# Fitting a nanobody to a strand edge and an acidic helix

An exposed β-strand offers backbone hydrogen bonds, but only to a partner that lies alongside it in register. On this antibiotic biosynthesis monooxygenase from Sphingomonadales, such a strand runs beside an acidic helix and a loop bearing an aromatic ring. A binder therefore faces three kinds of chemistry in a small space: bare backbone, negative charge and nonpolar surface.

Target sequence: MFLVVFRNRKRADIDQQAYDAEAQAMEDLAAQQPGFVSFKTYAADDGEMIALSEWASEAAALAWRRHHDHAQVQARGRSDYYSEYTLFACDDPRIHRFP

Starting nanobody: EVQLLESGGGEVQPGGSLRLSCAASGFTFSDKNMSWYRQAPGKQREWVSTIKSDGSTEYAESVKGRFTISRDNAKNTLYLQMSSLRAEDTAVYYCATVIKEKYGGSSSYEMYWGQGTLVTVKP

Structure prediction before any mutation:
């Protein structure tokens, strides 16, 4: 199992409708990719966002990162939408569940 | 409640064939993309094949030409016809689908899995 955590903040005065549409399209596309397991987002009160995605393998997560349509949206994210972000990637994390 | 129940696993000689079935309930089967995944002992779970709601199919390179995914929407059943089986195909095979949900301003996409069916290709 491979975990990706994307922590980000948006630029001031972004086109929110355009961002939401692109984000939704990418989430839907990711959910169709080989090796996809899960995706969920969280928003903090101060505007910071965290997206967690789980993949069956590192190879699956890497293939998604390199997907043609995703790569184009990532570039637009850097230029138009995000003021900053940190991406964490972890192969085979220890997992404990309650219950 | 989403339920996925795989069947059809067993032991087979190299070069043999098996057909797996997955009975699905608790969602509108005809609207969902359906997938097979597998997990060999000590390995990570890997994608095998997907059939989309429109009938289009995709396969992992390791199984192209040997496995055929199909669906019967009237019976809410997913199939995997496996042929030319090799020792490396030995695994627990899982039926899977992604369910999208929204709660209180959050959204999530989660893969739901069956309990799996064991396929063993004897040396």
């Amino acid at each position: 199992m491979f975990l990706v955590v994307f922590r980000n903040r948006k630029r001031a005065d972004i086109d929110q409708q355009a961002y939401d549409a692109e984000a939704q399209a990418m989430e839907d596309l990711a959910a169709q990719q080989p090796g996809f397991v899960s995706f969920k987002t969280y928003a903090a009160d101060d505007g910071e966002m965290i997206a967690l995605s789980e993949w069956a393998s590192e190879a699956a997560a890497l293939a998604w990162r390199r997907h043609h349509d995703h790569a184009q949206v990532q570039a637009r994210g850097r230029s138009d939408y995000y003021s900053e972000y940190t991406l964490f990637a972890c192969d085979d994390p220890r997992i404990h569940r309650f219950p | 409640e989403v339920q996925l129940l795989e069947s059809g696993g067993g032991e087979v000689q190299p070069g043999g064939s098996l057909r797996l079935s997955c009975a699905a309930s608790g969602f509108t089967f005809s609207d969902k993309n359906m997938s097979w995944y597998r997990q060999a002992p000590g390995k990570q779970r890997e994608w095998v094949s997907t059939i989309k709601s429109d009938g289009s199919t995709e396969y992992a390179e390791s199984v192209k030409g040997r496995f055929t995914i199909s669906r019967d929407n009237a019976k809410n059943t997913l199939y995997l016809q496996m042929s030319s089986l090799r020792a490396e195909d030995t695994a627990v095979y899982y039926c899977a689908t992604v369910i999208k949900e929204k709660y209180g301003g959050s959204s999530s996409y989660e893969m739901y899995w069956g309990q799996g069916t064991l396929v063993t290709v004897k040396p």

All structures and outcomes here were computed, and none was confirmed by experiment. Numbering is sequential along each chain and follows no antibody scheme.

At the start, the binder's CDR3 paired with the target strand, M111 with target V37 and Y109 with target F39. Binder K100 formed a salt bridge with target D28 on the helix, while binder Y37, W47 and V98 covered the target's P34–F36 loop. Each design was built on the current lead, the best so far, and compared with it.

## 1. E110V and M111V

The CDR3 swaps E110V and M111V were predicted to be harmful. Binder E110 had only grazed target V37 and S38, but M111 had rested against target F36 and V37. Shortening the methionine may have cost nonpolar contact, though neither valine could be placed reliably. The starting nanobody remained the current lead.

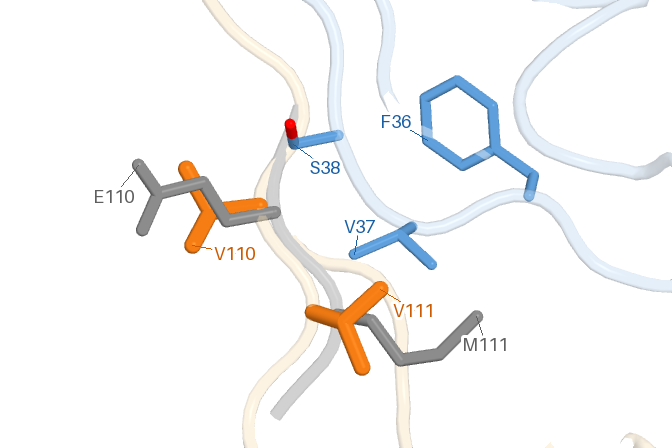
Binder swaps M111V and E110V beside target F36, V37 and S38, with old side chains gray, new ones orange and target residues blue. Only one of the repeated predictions is pictured each time, with dashes for its possible hydrogen bonds; a bond that most other predictions lack is treated as absent in the text.

## 2. K52P and E110D

Combining K52P in CDR2 with E110D in CDR3 was also predicted to be harmful. Both old residues were peripheral, K52 near target Q32 and E110 near target V37 and S38, so their contacts explained little. Proline may have strained the binder's backbone, but the new arrangement was uncertain.

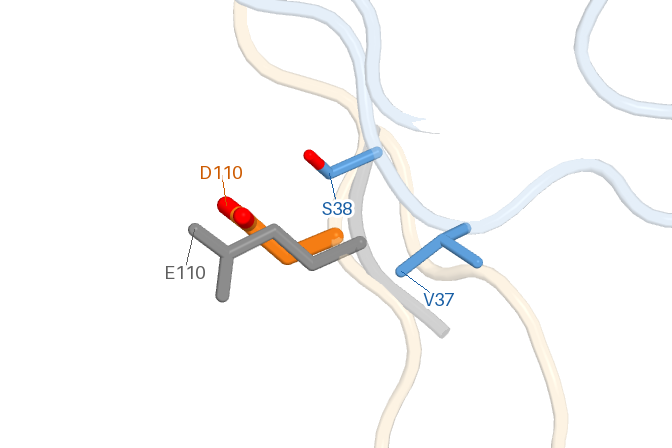
Binder swap E110D with target V37 and S38.

## 3. S107R and M111L

The CDR3 pair S107R and M111L was predicted to be helpful, and both swaps entered the current lead. Where serine had hardly reached the target, R107 formed a salt bridge with target E27 and paired its backbone with target T41. Binder L111 kept the backbone bond to target V37 but gave up contact with target F36.

Elsewhere, binder Q44 gained a hydrogen bond to the backbone of target M1, and binder Y109 lost its bond to target Q24. Longer strand pairing plausibly contributed to the gain, although neither swap could be credited alone.

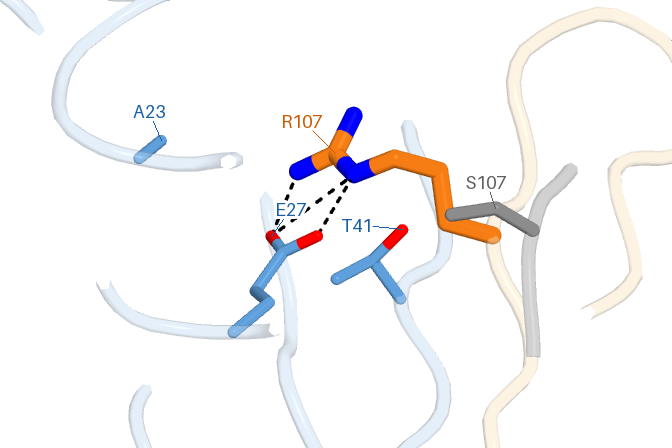
Binder swap S107R with target A23, E27 and T41.

## 4. S108E and L111M

Introducing S108E while reverting with L111M was predicted to be very harmful. Binder S108 had lain against target K40, and L111 against target V37. Glutamate near lysine might look attractive, yet no dependable binding geometry emerged. Since the starting design had accommodated methionine, suspicion fell more on glutamate, without proof.

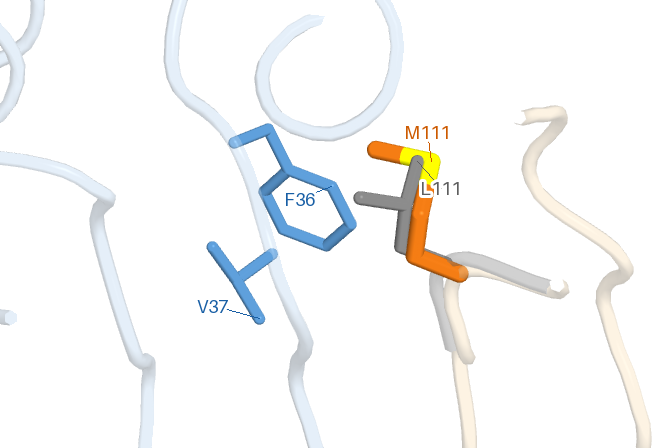
Binder swap L111M near target F36 and V37.

## 5. S106Y and R107L

A design carrying S106Y and R107L in CDR3 was predicted to be harmful. Binder S106 had hydrogen-bonded to the backbone of target T41, and R107 had engaged target E27. Leucine offers a carboxylate no polar partner, and tyrosine may have crowded the strand, but their positions were unresolved.

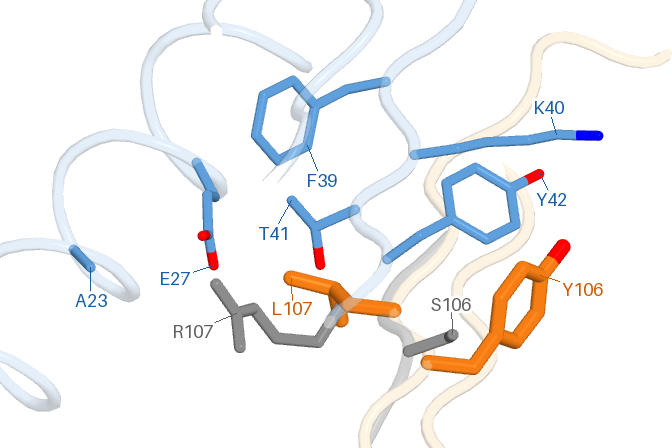
Binder swaps R107L and S106Y with target E27 and the strand from F39 to Y42.

## 6. V98W, R107N and L111T

Together, the CDR3 swaps V98W, R107N and L111T were predicted to be severely harmful. Binder V98 had nestled against target A31 and F36, while R107 and L111 held opposite ends of the paired strand. Tryptophan may have been too large and threonine a poor substitute for leucine. With no trustworthy structure, the causes stayed entangled.

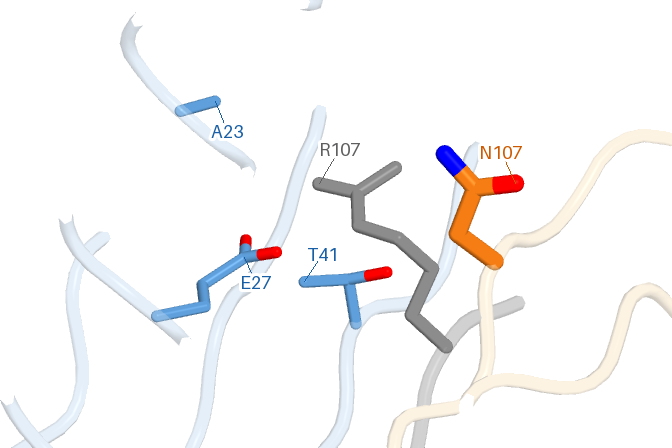
Binder swap R107N near target A23, E27 and T41.

## 7. N33V, S106G and Y109F

N33V in CDR1, joined by S106G and Y109F in CDR3, was predicted to be very harmful. Binder N33 had merely brushed target Q32, whereas Y109 had spread across target E27, D28, F36 and F39 and hydrogen-bonded to D28. Phenylalanine lacks the hydroxyl, and glycine may have loosened the loop near target T41. Either could have mattered, but the model left the new contacts unclear.

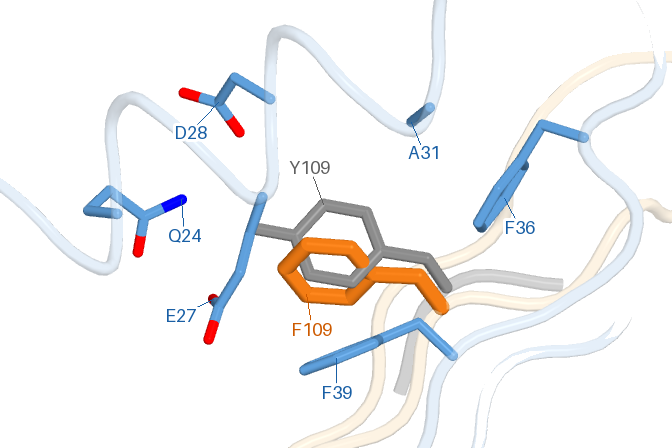
Binder swap Y109F among target Q24, E27, D28, A31, F36 and F39.

## 8. G105D and R107E

Two acidic CDR3 swaps, G105D and R107E, were predicted to be harmful. Binder G105 had only skimmed target T41, while R107 had paired with target E27. Reversing that charge probably brought repulsion from the acidic helix, although neither new side chain could be located with confidence.

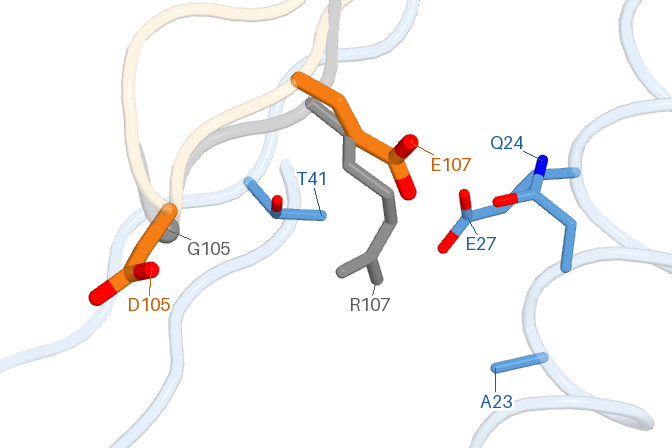
Binder swaps R107E and G105D with target A23, Q24, E27 and T41.

## 9. E58F, V98Y and Y109L

E58F in CDR2, with V98Y and Y109L in CDR3, was predicted to be strongly harmful. Binder E58 had sat at the margin by target P34, but V98 and Y109 had both leaned on target F36. Enlarging one and shrinking the other may have spoiled the fit around that ring, and leucine could not replace the hydrogen bond to target D28. The resulting complex was too uncertain to check this.

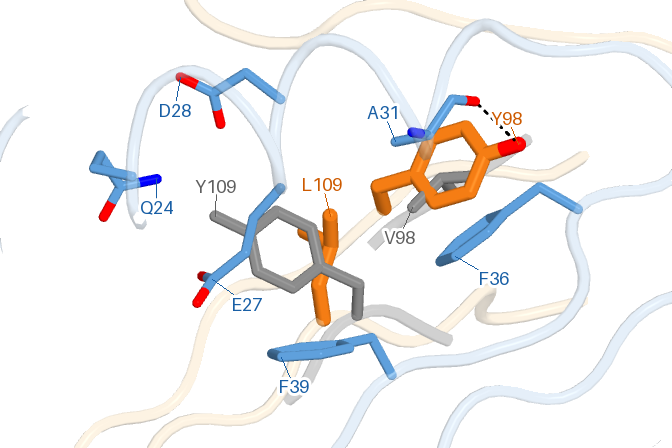
Binder swaps Y109L and V98Y among target Q24, E27, D28, A31, F36 and F39.

## 10. S106T and R107K

The conservative swaps S106T and R107K were predicted to be harmful. They kept the hydroxyl and positive charge that had met target T41 and E27, yet gave no settled placement. Charge alone was apparently insufficient at binder position 107, or threonine's branching fitted poorly next door.

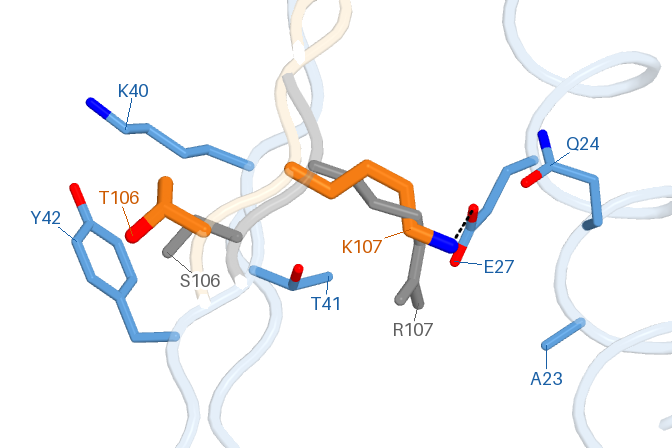
Binder swaps R107K and S106T with target Q24, E27, K40, T41 and Y42.

## 11. G105N and R107L

Pairing G105N with R107L was predicted to be harmful. Binder G105 had little contact to lose, whereas R107 had reached target E27 and T41; the replacements' contacts could not be established. Leucine had now appeared in two setbacks with different companions, which suggested that a nonpolar side chain was ill suited beside target E27.

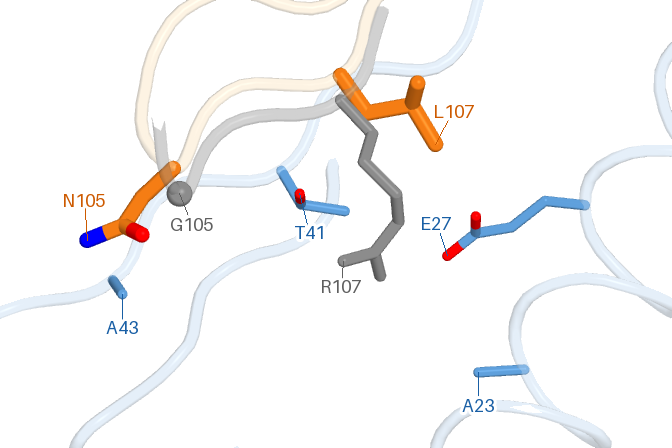
Binder swaps R107L and G105N with target A23, E27, T41 and A43.

## 12. S108W and L111D

S108W and L111D were predicted to be very harmful, leaving design 3 as the current lead. A large ring replaced the serine beside target K40, and a carboxylate replaced the leucine against target V37. Crowding and the cost of burying charge were both plausible causes, with no reliable structure to distinguish them.

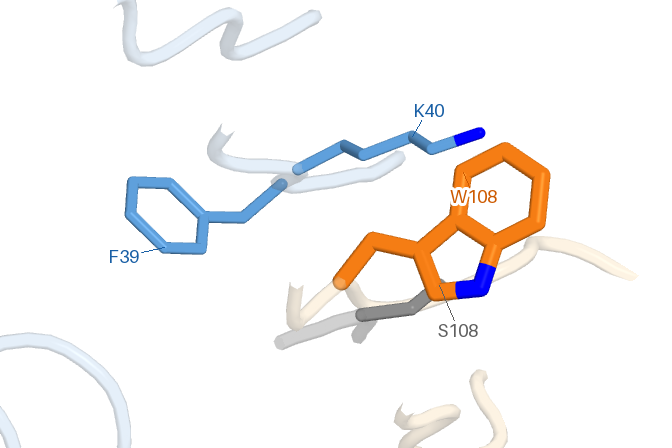
Binder swap S108W beside target F39 and K40.

## 13. E58K and S106N

The combination of E58K and S106N was predicted to be harmless, with no clear gain, and was not kept. Binder position 58 stayed at the fringe of target P34 whichever charge it carried. Binder N106 rested on target T41 in place of serine's hydrogen bond to that backbone, perhaps an even trade.

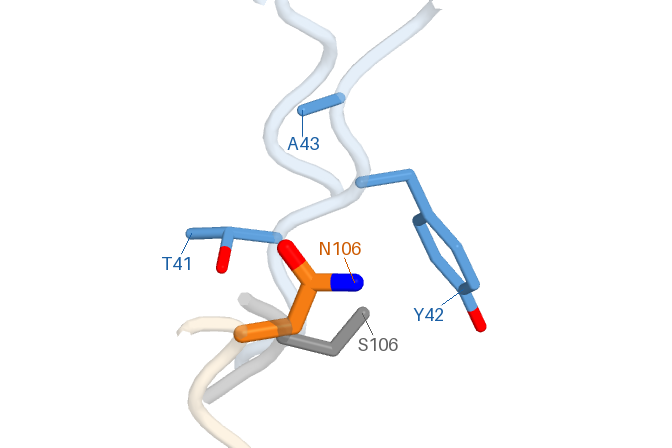
Binder swap S106N with target T41, Y42 and A43.

## 14. G105D and S106N

G105D with S106N was likewise predicted to be harmless, and the current lead stood. Binder D105 made no lasting contact where glycine had skimmed target T41, and N106 again lay against that threonine. This tolerance of aspartate pointed to R107E as the likelier problem in design 8.

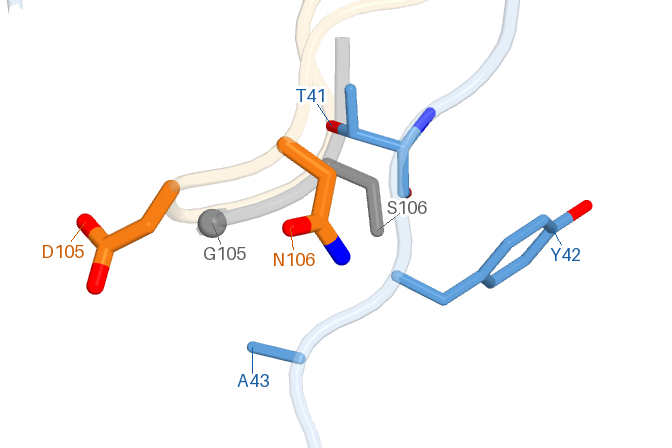
Binder swaps S106N and G105D with target T41, Y42 and A43.

## 15. Y103R, G105D and S106N

The CDR3 trio Y103R, G105D and S106N was predicted to be helpful and became the current lead. Binder N106 touched target T41 and now hydrogen-bonded to the backbone of target A43. Binder D105 remained marginal, and S108 lost its contact with target K40.

Only Y103R separated this design from the previous one, so it made the difference in this setting. Yet neither tyrosine nor arginine held a steady target contact there. An effect on loop shape or longer-range attraction to the acidic helix was possible, but direct contacts did not explain it.

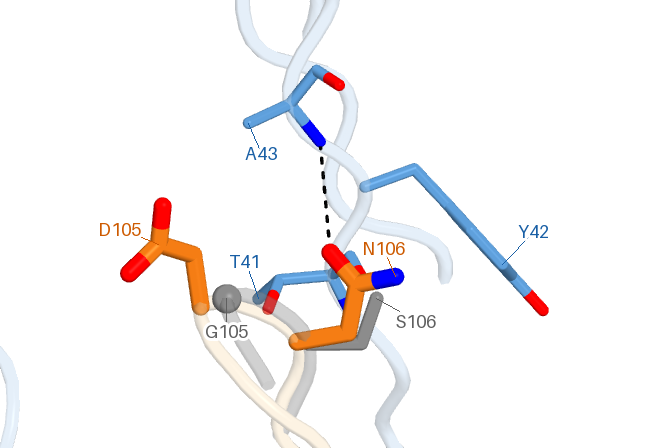
Binder swaps S106N and G105D beside target T41, Y42 and A43.

## 16. K100A and Y109R

K100A and Y109R, both in CDR3, were predicted to be harmful and were dropped. Alanine lost the salt bridge to target D28. Binder R109 bridged to both target E27 and D28 and kept the backbone pairing, but lost tyrosine's hydrogen bond to target Q24 and its close fit against D28, A31 and F39.

Binder S108 and E110 gained contacts with target K40 and S38, respectively, without rescuing the design. Tyrosine's broad coverage may have been worth more than the new salt bridges, though losing K100 could also have contributed.

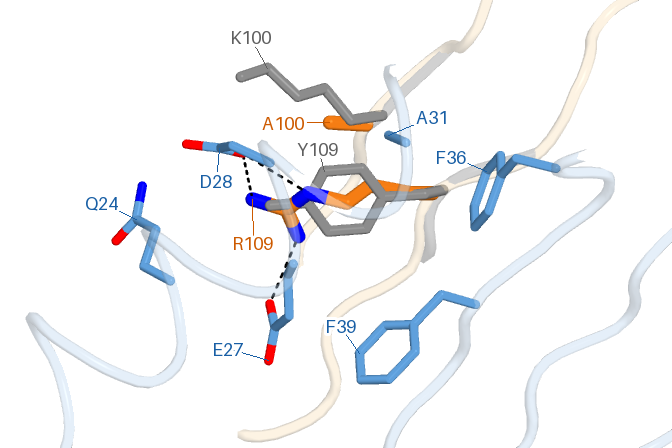
Binder swaps Y109R and K100A among target Q24, E27, D28, A31, F36 and F39.

## 17. K102V and R107S

K102V together with the reversion R107S was predicted to be helpful, and both CDR3 swaps joined the current lead. Binder position 102 had no steady target contact before or after. Binder S107 kept the backbone bonds to target T41, replaced the salt bridge to target E27 with a hydrogen bond, and settled against target F39. Binder N106 lost its bond to target A43.

Arginine was therefore dispensable in this loop. Serine had scarcely engaged the target in the starting design, so its fit probably depended on the swaps accumulated around it. Its share of the gain could not be separated from that of K102V.

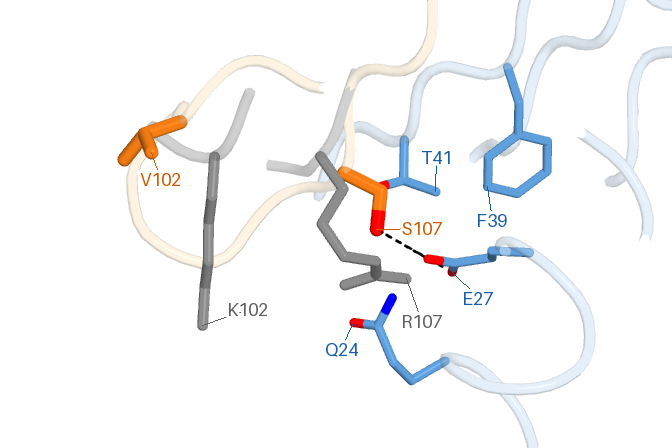
Binder swaps R107S and K102V with target Q24, E27, F39 and T41.

## 18. D31E and K52Y

D31E in CDR1 and K52Y in CDR2 were predicted to be helpful, and both were kept. Binder position 31 made no lasting contact in either form. Where lysine had only brushed target Q32, Y52 hydrogen-bonded to its backbone at the end of the helix. That added anchor was the likelier explanation, although the swaps were not tested separately.

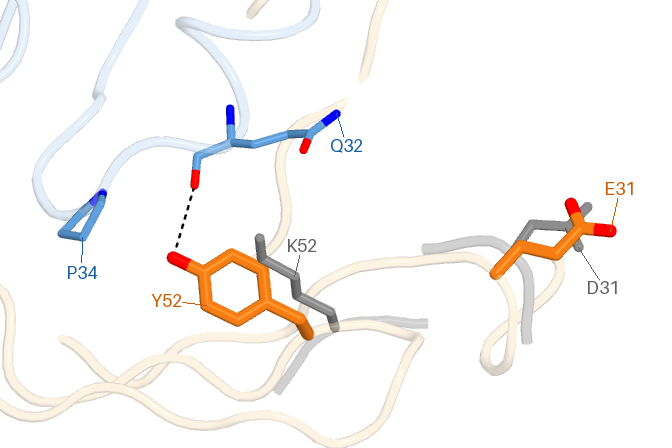
Binder swaps K52Y and D31E with target Q32 and P34.

## The resulting nanobody

Design 18 was the best overall, predicted to be far better than the start, with moderate confidence in its modelled interface. It carried D31E, K52Y, K102V, Y103R, G105D, S106N and M111L.

Final sequence: EVQLLESGGGEVQPGGSLRLSCAASGFTFSEKNMSWYRQAPGKQREWVSTIYSDGSTEYAESVKGRFTISRDNAKNTLYLQMSSLRAEDTAVYYCATVIKEVRGDNSSYELYWGQGTLVTVKP

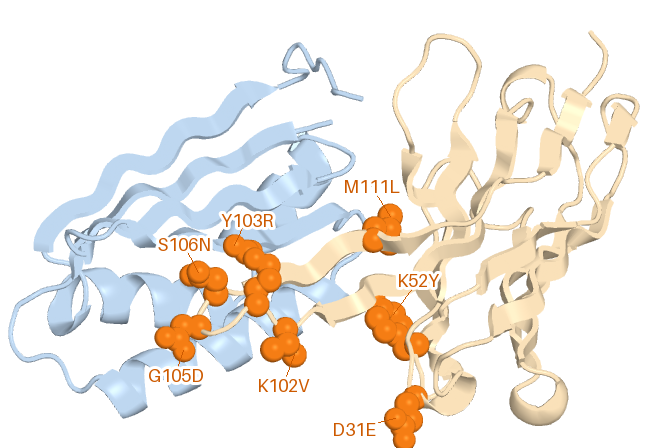
The whole final complex, with the target pale blue, the binder pale orange and side chains that differ from the start as orange spheres.

## What this target wants from a binder

The predictions favored a CDR3 that extended the target's sheet, with binder positions 107, 109 and 111 pairing with target T41, F39 and V37. At 109 they favored tyrosine, whose ring covered nonpolar surface while the residue hydrogen-bonded to target Q24 and D28. Leucine suited the nonpolar contact at 111. Position 107 accepted serine or arginine as a partner for target E27, depending on its neighbours, whereas designs with leucine, asparagine, glutamate or lysine there fell behind.

Around that strand, the favored binder kept compact V98 against target A31 and F36, framework aromatics Y37 and W47 on the target loop, and framework Q44 bonded to target M1 and D92. Polar contacts completed the final model: binder Y52 and R103 reached the backbones of target Q32 and T41, binder K100 bonded to target Q24, and binder E110 formed a salt bridge with target K40.

The predictions disfavored designs with large aromatics at binder position 98, glutamate or tryptophan at 108, polar or β-branched residues at 111, or any tested replacement of Y109 or E110. Each of those swaps came with others, so these cautions rest on patterns across designs and not on isolated effects.